The starting design was a 121-residue nanobody modelled against a winged helix-turn-helix domain-containing protein from Pseudonocardiaceae.

Target: MTHTVRVHDRPVPLTRKEFELLTLLACHPGDVVGRRQILRQVWDDDDLTRSRTIDTHVNSLRRKLGSSDWVVTVRGVGFRLAEI

Starting nanobody: QVQLQESGGGLVQPGGSLRLSCAASGRAFSRYPASWFRQAPGKEREFVATATPTGALTFYADSVQGRFTVSRDNAKNTVYLQMNSLKPEDTAVYYCAIQIPISTEETEYYWGQGTQVTVSS

Numbering runs sequentially along each chain, without an antibody scheme, and residues belong to the nanobody unless marked as the target's. All structures and binding outcomes here are computed predictions, with nothing measured.

CDR2 and the adjoining framework ran along a target strand, with A56, T58 and Y60 forming backbone hydrogen bonds to target H8, R6 and T4. L57 and F59 covered a hydrophobic patch, and T54 held the target's C-terminal I84. CDR1 rested against target P29, while CDR3 reached the helix carrying target Q37, R40 and Q41.

## Candidate 1: P33L/F59W

P33 in CDR1 lay against target P29, and F59 in CDR2 against target V5, F19, L22 and T23. With both swapped, the binder was predicted to far outperform the start. L33 moved onto target A26 and C27, while W59 covered target F19, T23 and A26, although Y60 lost its backbone bond. Larger hydrophobic side chains probably covered this helix better, but neither can be credited alone. Both were carried forward.

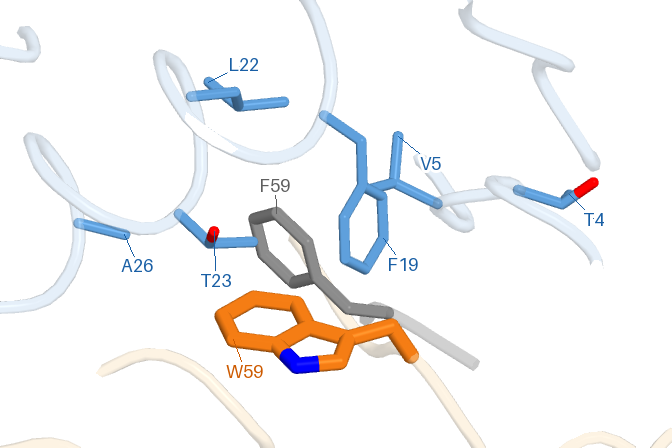
F59W near target F19, T23 and A26, with the old side chain gray, the new one orange and target residues blue. Each close-up shows one of several predicted models, with close polar atoms joined by dashes; the discussion ignores those that don't recur across predictions.

## Candidate 2: L57S/T58P

L57 touched target V7, L22, W70 and I84, and T58 paired its backbone with target R6. This variant seemed, in the model, to bind far less strongly than the best design so far. It had no reliable placement. Serine gives up hydrophobic bulk and proline lacks the backbone NH used in strand pairing, so either could be responsible.

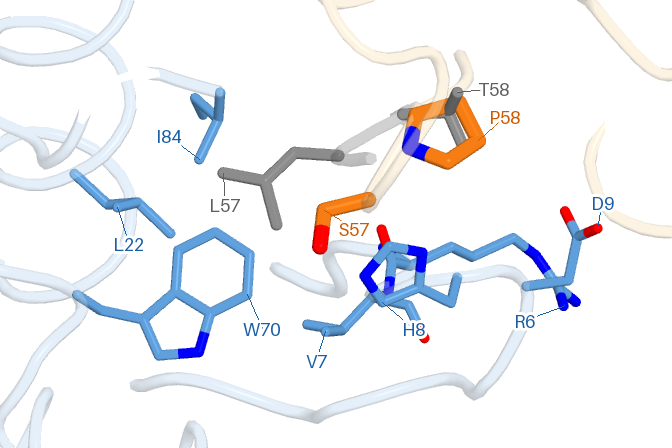
L57S/T58P laid onto the earlier design's pose, near target R6, V7, L22 and W70.

## Candidate 3: T52F

T52 in CDR2 sat against target I84. My read of the prediction: probably a loss in affinity. The ring reached target L22 and A26, but P53 left target P29 and T54 lost its hydrogen bonds to target I84. The extra bulk apparently displaced the loop.

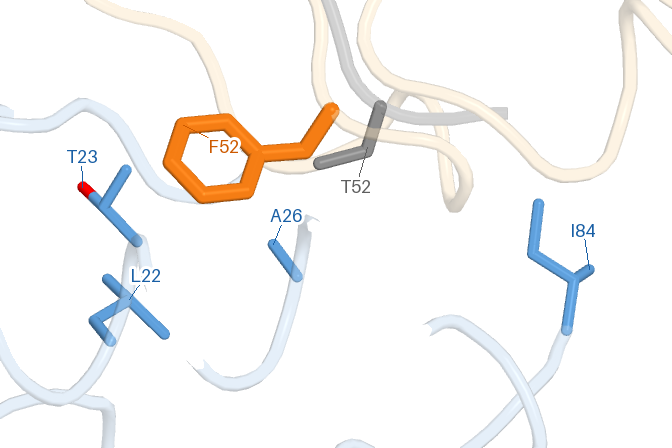
T52F beside target L22, T23, A26 and I84.

## Candidate 4: T58R

T58 met target R6 through its backbone. The swap sharply reduced predicted affinity, and the model could not settle on a pose. Arginine can still make that bond, so the cause may have been repulsion from target R6 or the loss of threonine's strand-favoring shape.

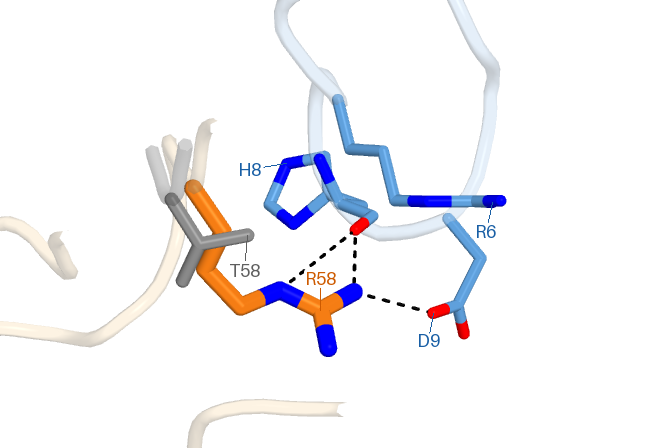
T58R with target R6, H8 and D9.

## Candidate 5: L33Q

L33 leaned on target A26 and C27. With glutamine there, the binder was predicted to fall far short of the best design so far. No dependable complex emerged, plausibly because a polar amide suits this nonpolar spot poorly.

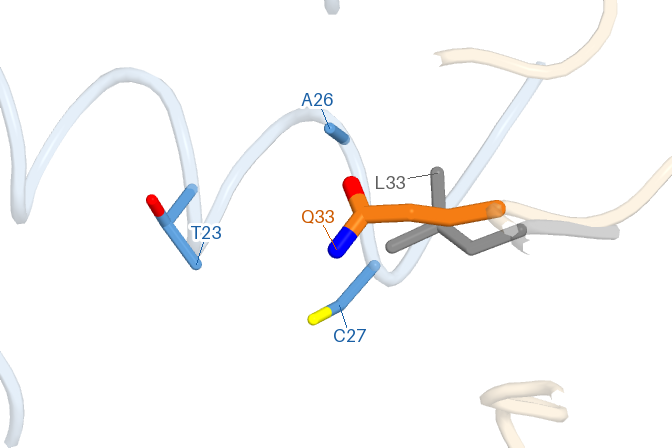
L33Q next to target T23, A26 and C27.

## Candidate 6: P53R/T104E

P53 in CDR2 touched target P29 and I84, and T104 in CDR3 made a backbone hydrogen bond to target Q37. The variant appeared, by prediction, to bind more strongly than the best design so far. R53 formed a salt bridge with target E83. E104 kept the backbone bond, lay against target Q37 and bridged to target R40. Complementary charges likely outweighed some lost CDR2 contact with target I84, though their shares are unclear. Both swaps were kept.

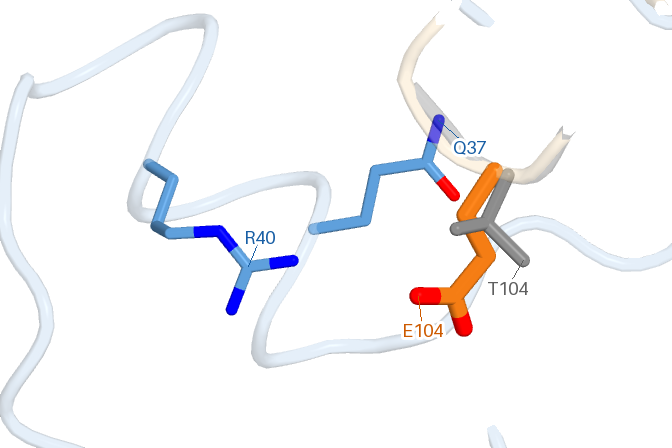
T104E with target Q37 and R40.

## Candidate 7: T54N

T54 now only grazed target E83. Going by the model, this swap probably meant a large loss in affinity. The pose became uncertain, which so slight a contact does not explain. Threonine may have helped shape the CDR2 turn.

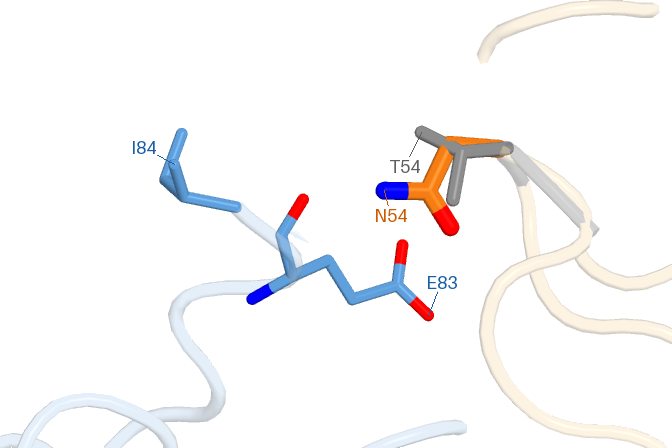
T54N laid onto the earlier design's pose, near target E83 and I84.

## Candidate 8: Q99S/E104N

Q99 in CDR3 brushed target C27, while E104 engaged target Q37 and R40. The pair greatly lowered computed affinity, leaving no trustworthy pose. Asparagine cannot form the salt bridge, but Q99S may also have unsettled the loop.

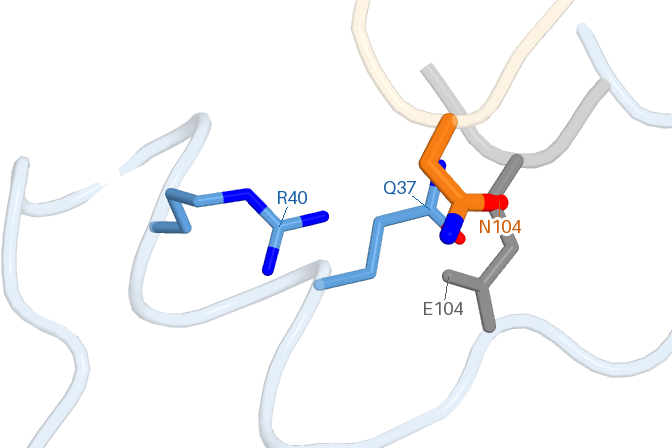
E104N near target Q37 and R40.

## Candidate 9: E105N

E105 in CDR3 formed a salt bridge with target R40. Assessed with asparagine there, the binder was predicted to do far worse than the best design so far. It found no convincing placement, suggesting that E104 could not make up for a shorter, neutral neighbor.

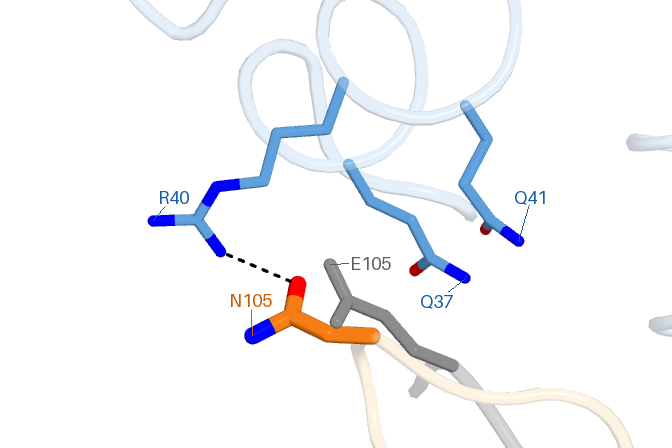
E105N near target Q37, R40 and Q41.

## Candidate 10: T58E/E104Q

T58 paired with target R6, and E104 contacted target Q37 and R40. Modelled binding looked much weaker than for the best design so far, with no well-defined pose. Glutamine keeps glutamate's size without its charge, which may explain the drop. However, both charges at 58 had now appeared in poor variants, so losing threonine could matter too.

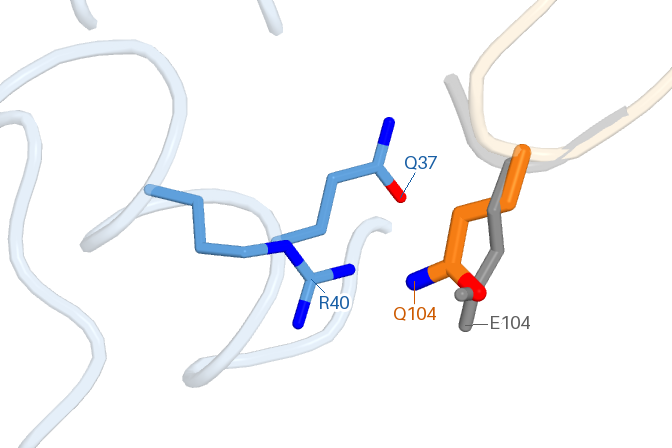
E104Q laid onto the earlier design's pose, beside target Q37 and R40.

## Candidate 11: W59F/E105D

W59 covered target V5, F19 and T23, and E105 bridged to target R40. I read the prediction as a probable large loss in affinity. F59 touched target V5, F19 and L22, and Y60 regained its backbone bond, but D105 made no lasting contact. Aspartate was perhaps too short to reach, although the smaller ring may share the blame.

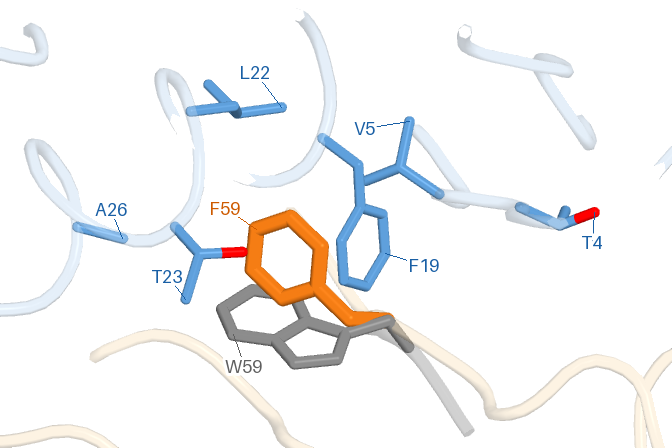
W59F among target V5, F19, L22 and T23.

## Candidate 12: A34M

A34 in CDR1 had no consistent contact with the target. The swap enhanced predicted affinity. M34 also stayed off the target, yet R53, T54 and E104 gained hydrogen bonds to target E83, I84 and Q41, respectively. This position usually faces the nanobody core, so methionine may have supported the loops from within. It was carried forward.

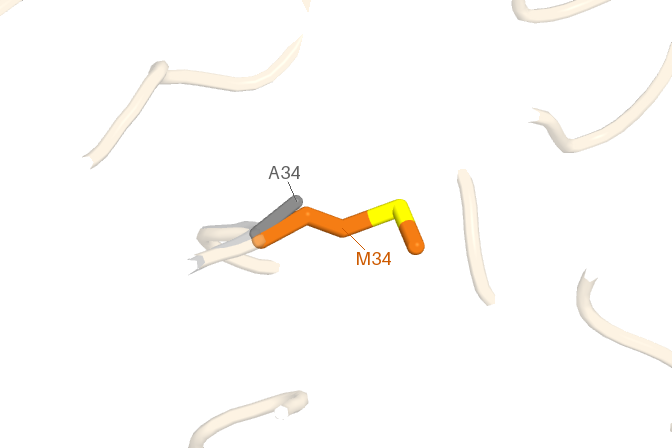
A34M, with no target residue close enough to be drawn.

## Candidate 13: T52M/E105W

T52 hydrogen-bonded to the backbone of target I84, and E105 paired with target R40. This binder was predicted to badly underperform the best design so far. M52 reached target L81 and W105 lay against target Q37 and R40, but the E105 salt bridge and T54's hold on target I84 were gone. As with T52F, bulk at 52 may have displaced CDR2, here compounded by the lost charge.

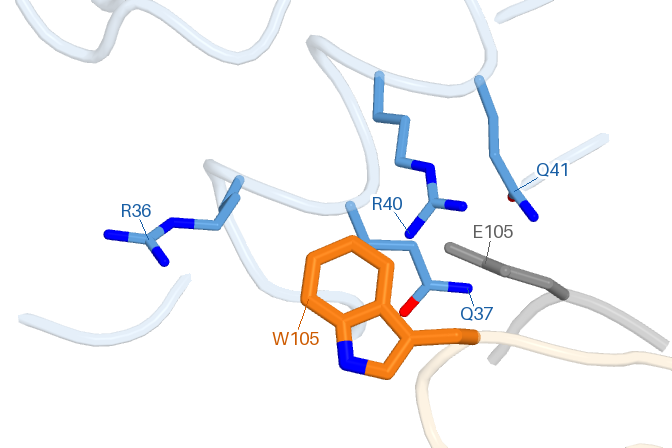
E105W near target R36, Q37, R40 and Q41.

## Candidate 14: L33I/G55N

L33 rested on target A26 and C27, while G55 in CDR2 made no regular contact. The variant seemed to bind far less strongly in the model, which could not place it reliably. Isoleucine's earlier branching might fit poorly, or the turn might need glycine's flexibility.

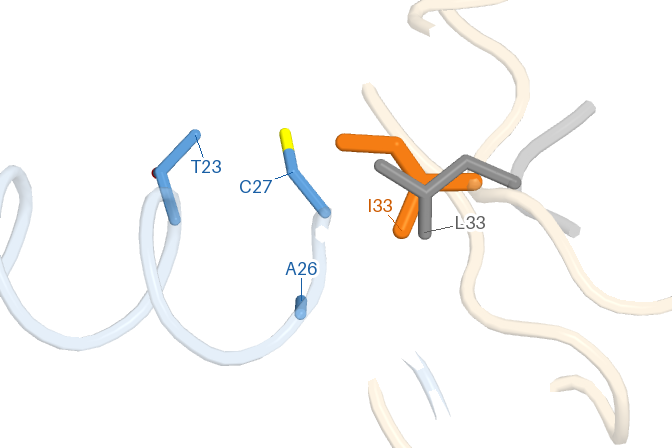
L33I beside target T23, A26 and C27.

## Candidate 15: R53F/S103P

R53 hydrogen-bonded to the backbone of target E83 and I84 and lay against the latter; S103 in CDR3 skimmed target H28. My reading of the prediction: probably no real difference. F53 kept the backbone bond to target I84, and P103 stayed off the target. T107 picked up target C27 as E104 let go of target Q37, so gains and losses may have cancelled. Neither swap was kept.

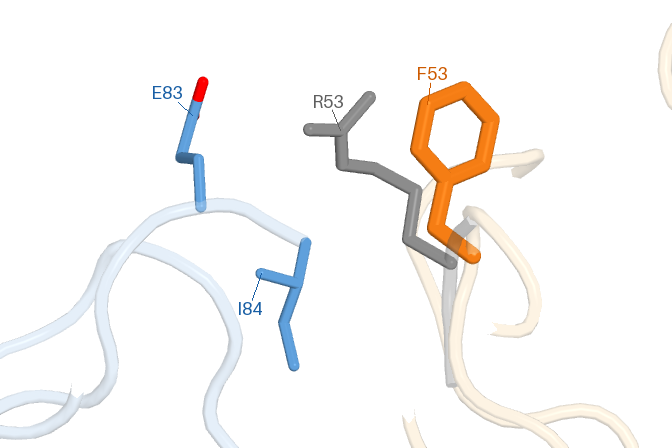
R53F with target E83 and I84.

## Candidate 16: L33P/R53K

L33 touched target A26 and C27, and R53 held target E83 and I84. These swaps cut predicted affinity steeply, and no credible pose remained. Since lysine keeps the charge and phenylalanine had been tolerated at 53, losing leucine is the likelier cause, though it was not isolated.

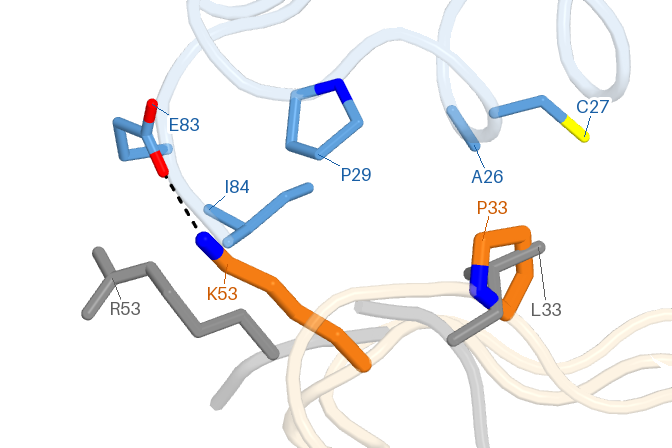
L33P/R53K near target A26, C27, P29, E83 and I84.

## Candidate 17: R31Y/P101N

R31 in CDR1 bonded to the backbone of target P29 and formed a salt bridge with target D31; P101 in CDR3 rested against target H28. The binder was predicted to trail the best design so far. Y31 made only glancing contact with target P29, while N101 bonded to the backbone of target C27. That bond probably did not repay the lost salt bridge and proline contact.

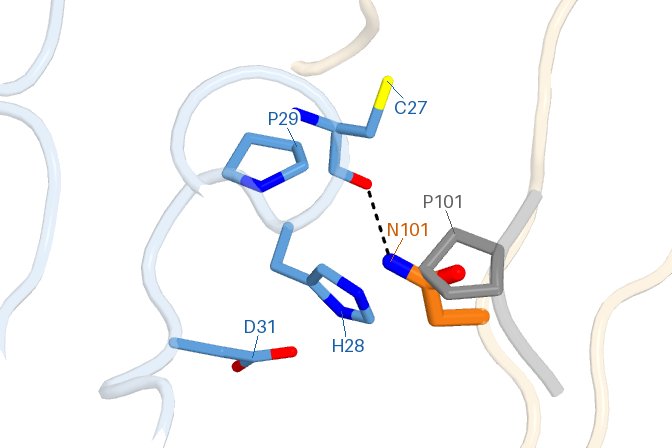
P101N near target C27, H28, P29 and D31.

## Candidate 18: R53P

R53 lay against target I84 and hydrogen-bonded to the backbone there and at target E83. With the original proline restored, predicted binding appeared weaker than for the best design so far. P53 touched target P29 and I84 but made neither bond. Proline lacks a backbone NH, which could explain why it fared worse here while the variant with phenylalanine held level.

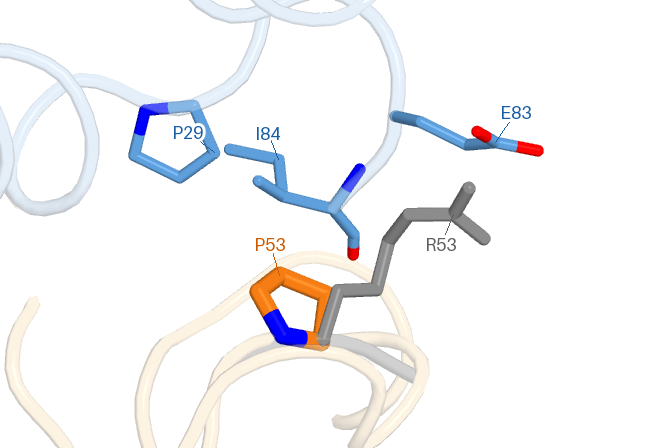
R53P beside target P29, E83 and I84.

## The final design and what the target wants

The best design overall was candidate 12, carrying P33L/A34M/P53R/F59W/T104E. It was predicted to bind far better than the start, with a confidently modelled interface.

Final nanobody: QVQLQESGGGLVQPGGSLRLSCAASGRAFSRYLMSWFRQAPGKEREFVATATRTGALTWYADSVQGRFTVSRDNAKNTVYLQMNSLKPEDTAVYYCAIQIPISEEETEYYWGQGTQVTVSS

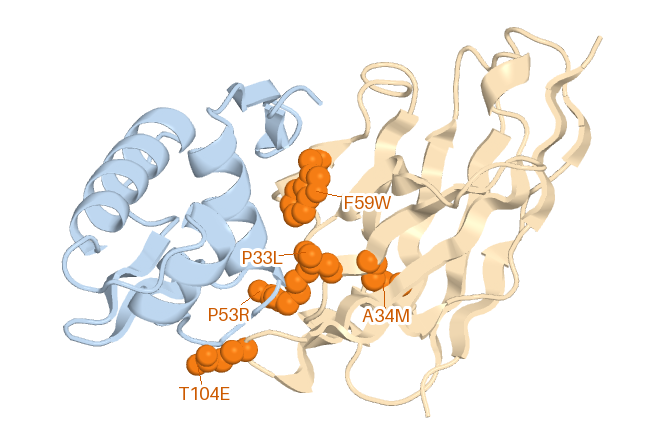
The final complex, with the target pale blue, the binder pale orange and side chains that differ from the start as orange spheres.

The predictions favored a CDR2 that pairs its backbone with target R6 and H8, flanked by hydrophobic side chains: L57 against target V7, L22, W70, L81 and I84, W59 over target V5, F19 and T23, and L33 on target A26 and C27. At the target's C-terminus they favored small threonines at 52 and 54, and arginine over proline at 53. Behind the interface, methionine was preferred to alanine at 34.

Around that center, they favored complementary charges, with glutamates at 104 and 105 facing target R40, and R31 facing target D31. The evidence for 31, 57, 59 and 104 came only from combined swaps, so it is less certain.

The changes they argued against were bulk at 52, a polar residue at 33, replacing T54 or T58, and shortening or neutralizing the CDR3 glutamates.